The target was phosphopantetheine adenylyltransferase from Lautropia, an enzyme of coenzyme A biosynthesis.

Target sequence: MSLVVYPGTFDPLTLGHQDVVNRVAAHHESVVVAISDSRTNTLFTMAERVDMAKAILVGLPNVRVMSFSGLVTDFARDIGANLIVRGLRDASDFDYERRMASLNRILQPTIDTHFIIPDDRYQSITGTLVREIAMMGGDVRAFVNPVVLAALQEKYLKRQQEPRKESR

The site combined a largely nonpolar helical face (Y96, M100, L103, I106 and L107, bordered by R99) with a polar region rich in arginine (H17, R39, R86, R89, T128 and R131).

The starting design was a 68-residue minibinder: HMTPEERAALLQEVREGHAEFQRPADDAEEHGQPIPGLDLDFLDAGEILRTYRAAIRKLEREAAEDAQ

This is the structural model for those sequences.
């Protein structure tokens, strides 16, 4: 039984991400969903992403949600994990995910990366797609948990109400 | 244990991979589009680039140690 890190930006968590977590949690003693604070251009703040993920994943007793900044390999080392898991939706993901796995091994030779193939239903779902559709007022109920759906609706309602401040 | 020759070859390979990824990542950022062949969020490119740079720095330190 092992401790596994599932890292990502999760801006926001999608049904595809949830499928990966469920599959990983079924086969490992402990899973840390590790939310990266490395990007500055996210729709949701770190706190919002952490809170949504905790609310959504509460039914999985062996799953924890944590945030981190910097390299995922440093984070994994610091919590005593030697295994990183990533989702792999199709062949186009593989080249970049393989490159990342190779680099992470250079950085921390004791860390391996395993890949989980999510359900075919989720092959086209990305955080980018969700944000783009929601920004245009589109319906993303098929792509995200209701917690995320409500947060997206609130986020874009607030953006429509905020005045532009270009002259100030 | 990696020999100094093997480390130098790996460093060159990683440097080349970094340069090959940098150009399409810059193009995607400039045009606000996904990186070709990677259907991930645009900002994942930044993580890949930072990881390349960190790996290069580590290999460079080790190569400098080989020379001593």
């Amino acid at each position: 039984m092992s401790l596994v890190v599932y890292p990502g930006t999760f801006d926001p968590l999608t049904l595809g991400h949830q499928d990966v977590v469920n599959r990983v949690a079924a086969h490992h003693e402990s899973v840390v969903v590790a939310i990266s604070d490395s990007r500055t251009n996210t729709l949701f703040t770190m706190a919002e992403r952490v809170d949504m993920a905790k609310a959504i994943l509460v039914g999985l007793p062996n799953v924890r949600v944590m945030s981190f900044s910097g390299l995922v390999t440093d984070f994994a080392r610091d919590i005593g994990a030697n295994l990183i898991v990533r989702g792999l939706r199709d062949a186009s993901d593989f080249d970049y995910e393989r490159r990342m796995a190779s680099l992470n091994r250079i950085l921390q030779p004791t860390i391996d990366t395993h890949f989980i193939i999510p359900d075919d239903r989720y092959q086209s779902i990305t955080g980018t797609l969700v944000r783009e559709i929601a920004m245009m007022g589109g319906d993303v109920r098929a792509f995200v948990n209701p917690v995320v759906l409500a947060a997206l609706q609130e986020k874009y309602l607030k953006r429509q109400q905020e005045p532009r401040k270009e002259s100030r | 244990h990696m020999t100094p020759e093997e480390r130098a070859a790996l460093l060159q390979e990683v440097r080349e991979g970094h340069a090959e990824f940098q150009r399409p990542a810059d193009d995607a950022e400039e045009h606000g589009q996904p990186i070709p062949g990677l259907d991930l969020d645009f900002l994942d490119a930044g993580e890949i680039l930072r990881t390349y740079r960190a790996a290069i720095r580590k290999l460079e330190r080790e190569a400098a140690e080989d020379a001593q």

All structures and binding outcomes here were computed, not measured. Target residues are written with their letter, as in Y96, and binder residues by position. Each mutant was made from the best design so far, called the reference.

The first mutant swapped D to N at position 44, I to V at 48 and L to Y at 59. The old residues had grazed T9 and R39, rested on M100, and rested on I106, respectively. Built from the starting design, it was predicted to be much the weaker binder. The N hydrogen-bonded to S38 and the other two kept their partners, but position 41 lost its bond to the T128 backbone. No single swap could be blamed.

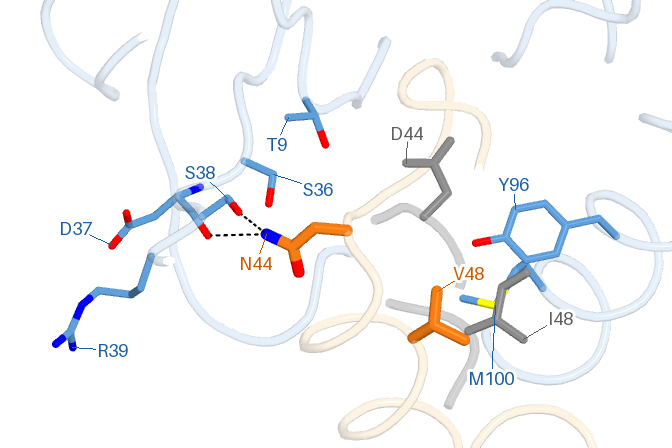
D to N at 44 and I to V at 48 near target S38, R39 and M100, with old side chains gray, new ones orange and target residues blue. Here and below, any dashes link polar atoms that lie close in one sampled model; the discussion ignores those that don't recur across predictions.

Next came L to A at position 10, E to R at 47 and Y to R at 52, replacing residues that lay against I106, M100 and L103, respectively. Of mutant and reference, the better predicted binder was the reference, by far. Position 10 lost I106, and the new arginines sat near R86 and R99, so charge repulsion probably contributed.

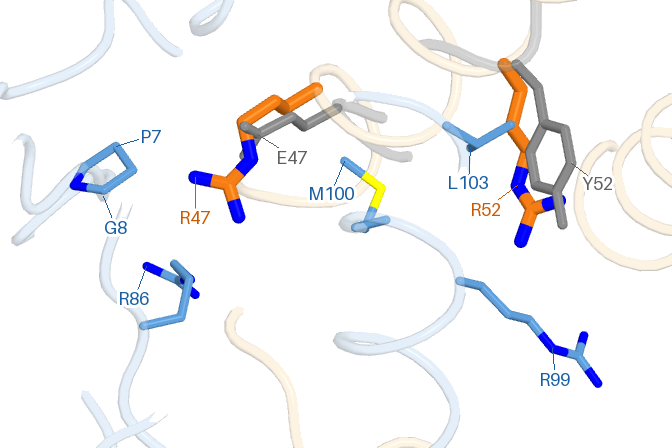
E to R at 47 and Y to R at 52 near target R86, R99, M100 and L103.

F to E at position 42 replaced a loop residue that had no stable partner. With this swap, the modelled association improved, and the mutant became the reference. The E formed a salt bridge with R89, a hydrogen bond with H17 and a backbone hydrogen bond with R86. A carboxylate apparently suited this basic region better than an aromatic ring.

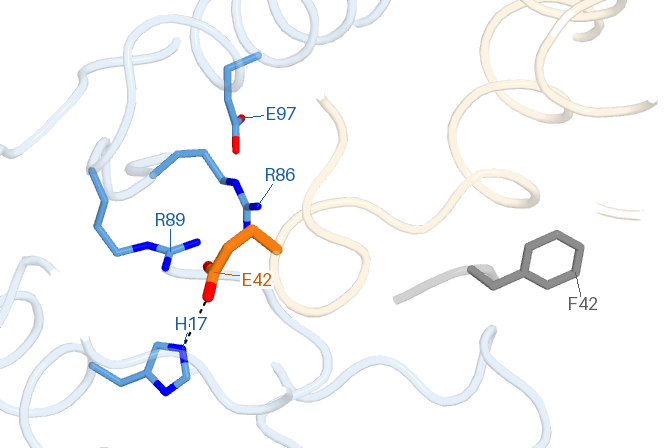
F to E at 42 near target H17, R86 and R89, with the old binder laid onto the new pose.

A to I at position 54 enlarged a second-helix residue that touched L71 and L107. With it in place, the binder was predicted to underperform the reference. The I kept both partners, while positions 41 and 50 lost polar links to R39 and S38 and others formed. The bulkier side chain may have nudged the helix.

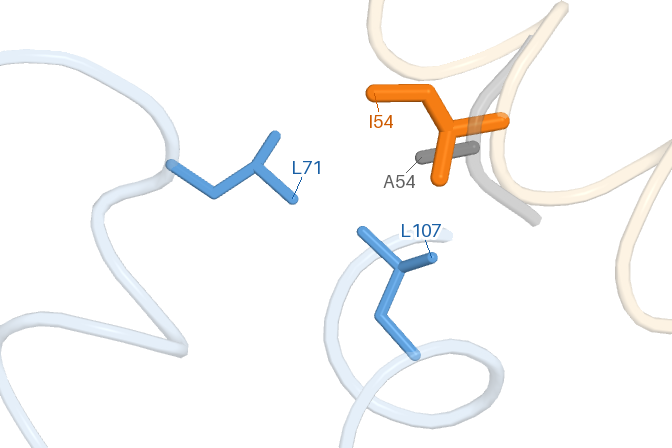
A to I at 54 beside target L71 and L107.

Another mutant combined I to V at position 35, L to P at 40 and G to N at 46. The I had brushed Y96, the L had made a backbone hydrogen bond to R39, and the G had no lasting contact. These swaps made the design bind better in the prediction, and all were carried forward. The contacts were unchanged and did not explain the gain, though proline may have stiffened the loop.

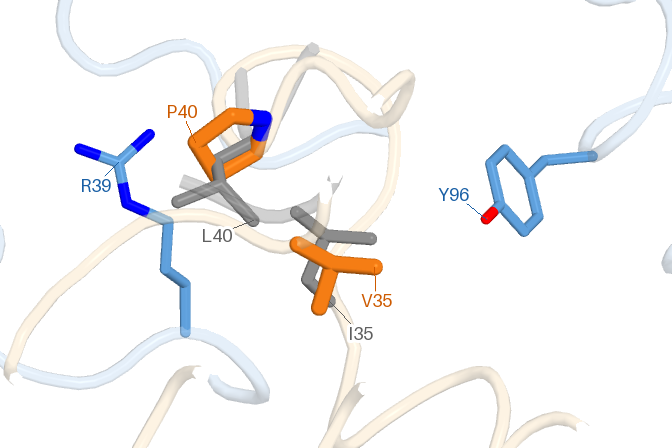
L to P at 40 and I to V at 35 near target R39 and Y96.

E to L at position 42 came with L to M at 43 and N to D at 46. The E had bonded to H17 and R86, the L had covered Y96, E97 and M100, and the N had no regular partner. Set against its parent, this mutant was the weaker predicted binder. Position 42 kept its backbone bond but lost H17 and lay against acidic D93 and E97, while 43 lost Y96. Either loss could have mattered.

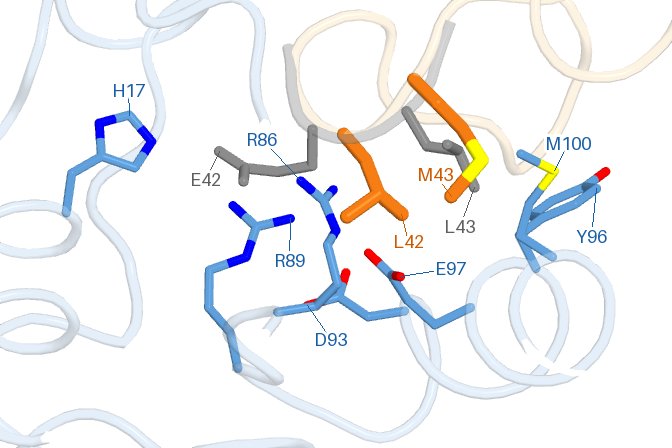
E to L at 42 and L to M at 43 near target H17, R86, D93, Y96 and E97.

F to V at position 21 removed a first-helix ring that leaned on Y96. Between this mutant and the reference, the computation favored the reference. The V touched R99 instead, and position 41 lost links to R39 and T128. New polar contacts with R99 did not compensate, suggesting that the ring helped seat the binder on Y96.

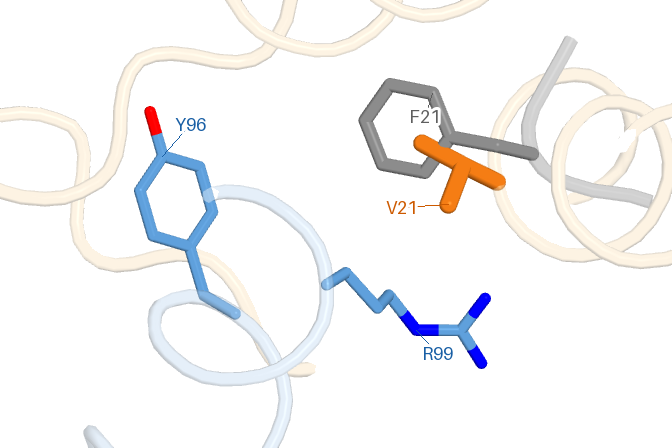
F to V at 21 near target Y96 and R99.

L to F at position 38, I to Q at 48 and A to S at 54 altered residues touching Y96, M100, and the L71 and L107 pair, respectively. With these swaps, the modelled association deteriorated sharply. The F and S kept their partners, but the Q only skimmed Y96, R99 and M100, and position 43 also lost M100. Poorer nonpolar cover of M100 was a plausible cause.

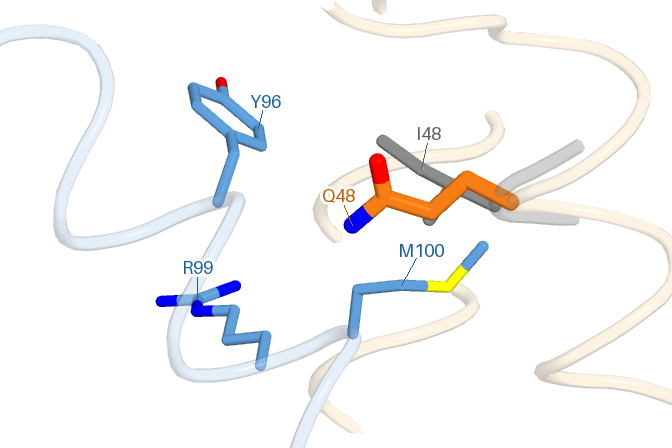
I to Q at 48 near target Y96, R99 and M100.

G to V at position 37 added a side chain where the loop had lightly met S92 and Y96. So changed, the binder was expected to fall short of the reference. The V found no steady partner, and position 43 came away from E97 and M100. Glycine may have allowed a loop shape that a branched residue resisted.

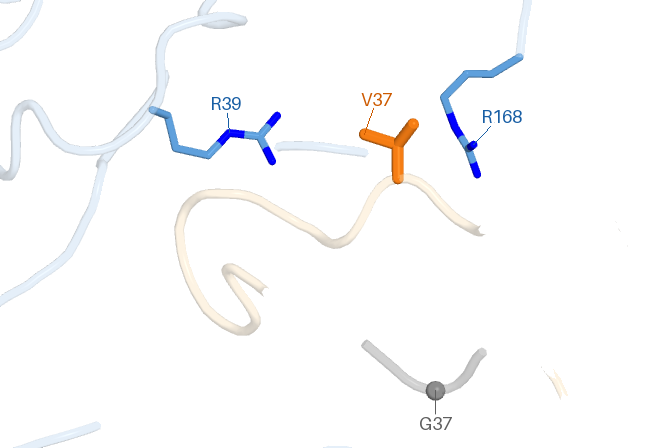
G to V at 37 with target R39 and R168, the old binder laid onto the new pose.

P to L at position 24, L to I at 43 and D to P at 44 followed. Position 24 had made no stable contact, 43 had lain on Y96, E97 and M100, and 44 on R39. The swaps strengthened predicted binding, giving a new reference. Position 24 now grazed Y96, and 43 and 44 kept their partners. Position 42 gained a salt bridge to R86, while 46 and 47 hydrogen-bonded to S38. Perhaps the loop was better organized, although no swap was tested alone.

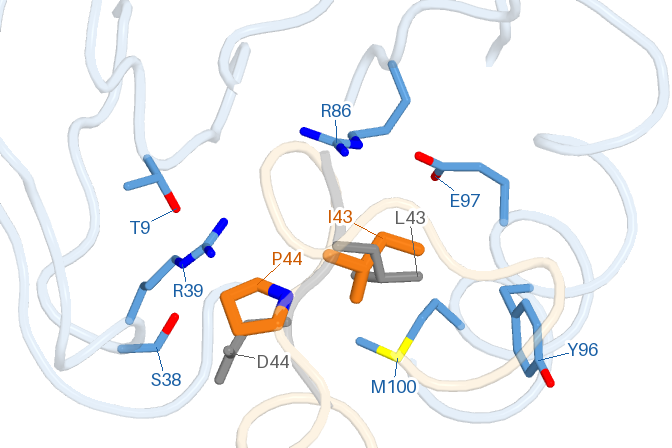
L to I at 43 and D to P at 44 near target S38, R39, R86, Y96 and M100.

Y to R at position 52, where the ring rested on L103, was then tried by itself. Made from the new reference, this mutant was computed to be the weaker binder. The R still reached L103 but brought its positive charge close to R99, again pointing to repulsion.

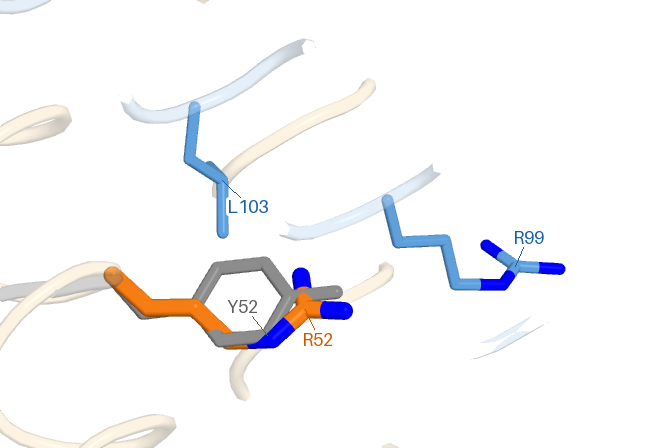
Y to R at 52 beside target R99 and L103.

The next mutant carried E to Y at position 20, P to Y at 36 and R to M at 50. The E had brushed R99 and the P had brushed Y96, while the R had lain on G70 and L71 and bonded to the G70 backbone. Of the two designs, the reference was much the better predicted binder. Neither tyrosine found a partner, and the M kept the packing without the hydrogen bond. These small changes did not readily explain so large a drop.

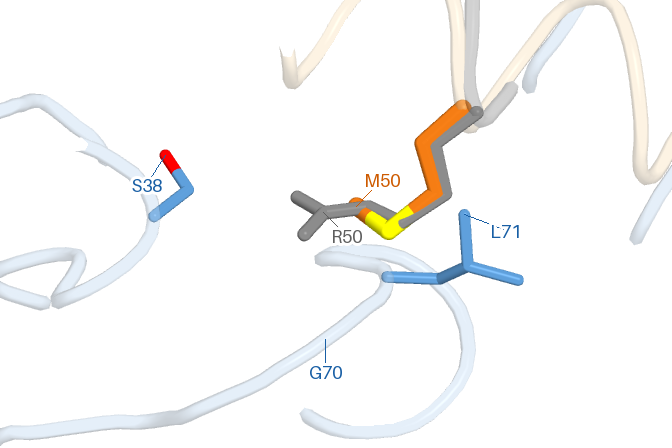
R to M at 50 near target S38, G70 and L71.

I to M at position 48, R to A at 50 and Y to F at 52 changed the residues facing Y96 and M100, G70 and L71, and L103, respectively. The modelled association held about level, and the reference was kept. The M and F retained their partners and added R99, while the A scarcely reached L71. The bond to G70 thus seemed dispensable, unless the new contacts offset its loss.

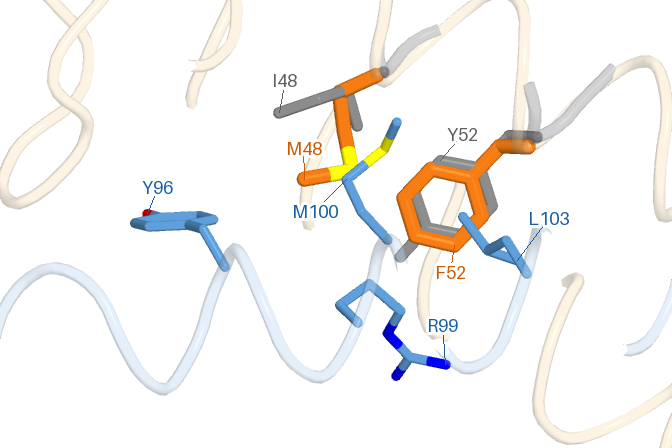
I to M at 48 and Y to F at 52 near target Y96, R99, M100 and L103.

L to Y at position 24, G to I at 37 and P to D at 40 replaced two residues that skimmed Y96 and a proline that lay on R39. With these in place, the binder was predicted to trail the reference badly. The D bonded to H17 and the I grazed T128 and R131, while position 39 lost R89 and 41 lost G127 and the T128 backbone. The loop had probably been pulled out of place.

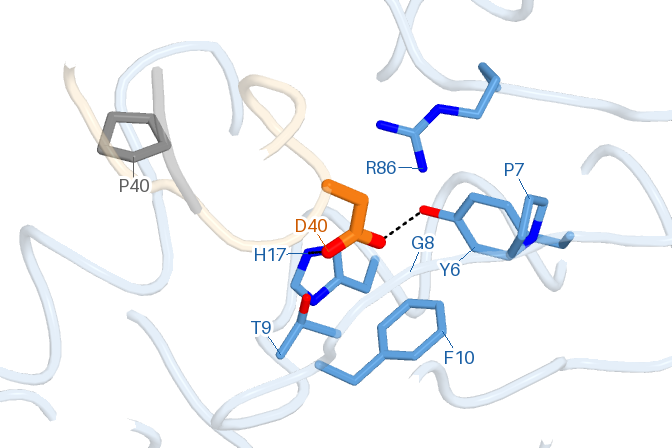
P to D at 40 near target T9, H17 and R86, with the old binder laid onto the new pose.

G to Y at position 37, P to Y at 40 and T to F at 51 introduced aromatic rings. The G had brushed S92 and Y96, the P had met R39, and the T had sat on M100 and L103. The swaps made predicted binding far worse. The binder shifted, with position 40 now on H17, G87 and R89, and 51 trading L103 for L71. Salt bridges from 39 to R89 and from 41 to R39 broke. The original arrangement likely lacked room for this much bulk.

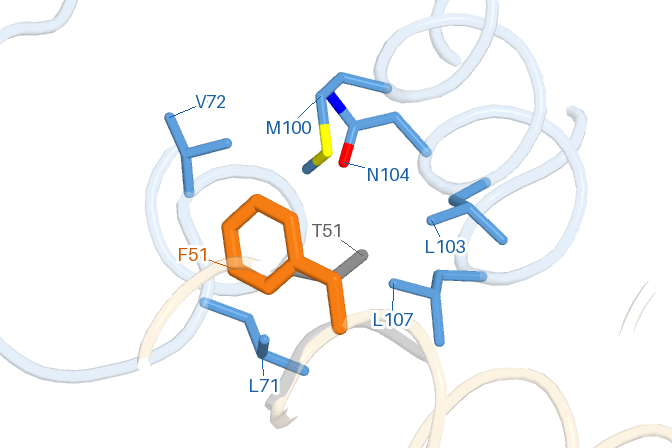
T to F at 51 near target L71, M100, L103 and L107.

A to L at position 8 changed a first-helix residue with no lasting target contact. Compared with its parent, the mutant was predicted to be neither stronger nor weaker, and it was not kept. The L found no partner either, presumably because it lay outside the interface.

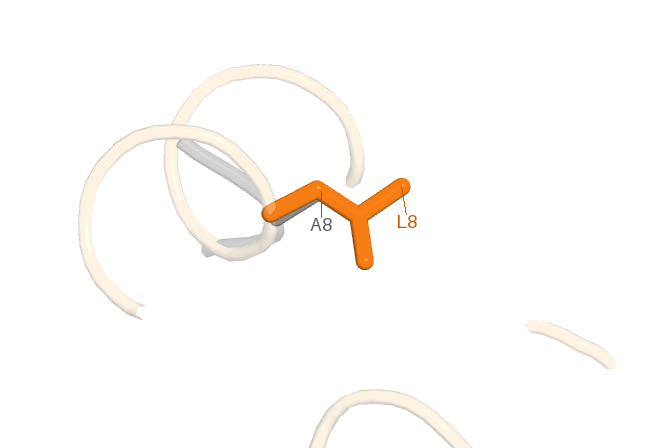
A to L at 8, with no target residue near enough to draw.

The best design overall was the tenth mutant, predicted to bind far better than the start, with a confidently modelled interface. It carried L at position 24, V at 35, P at 40, E at 42, I at 43, P at 44 and N at 46.

Final sequence: HMTPEERAALLQEVREGHAEFQRLADDAEEHGQPVPGLDPDEIPANEILRTYRAAIRKLEREAAEDAQ

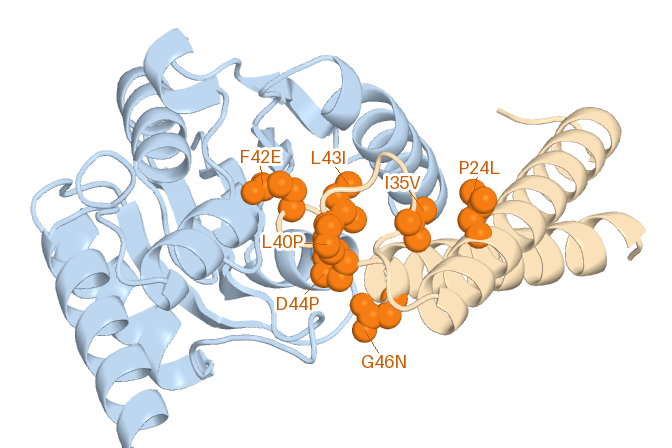
The final complex, with the target pale blue, the binder pale orange and side chains that differ from the start as orange spheres.

The predictions favored an acidic loop against the target's basic region: D at position 39 for R89, D at 41 for R39, T128 and R131, and E at 42 for H17, R86 and R89. That E was the only gain traced to a single swap. They also favored keeping G at 37, and prolines at 40 and 44 each belonged to an improved combination.

On the helical face, they favored mostly nonpolar cover: F at 21 and L at 38 on Y96, I at 43 and I or perhaps M at 48 on M100, and an aromatic ring at 52 on L103. Compact T at 51 and A at 54 fitted alongside, and leucines at 10 and 59 met I106. They disfavored positive charge near R99, a smaller residue at 21 and extra bulk at 37 or 54. On the weaker evidence of combined swaps, they also disfavored positive charge near R86, a polar residue at 48 and large rings at 40 or 51.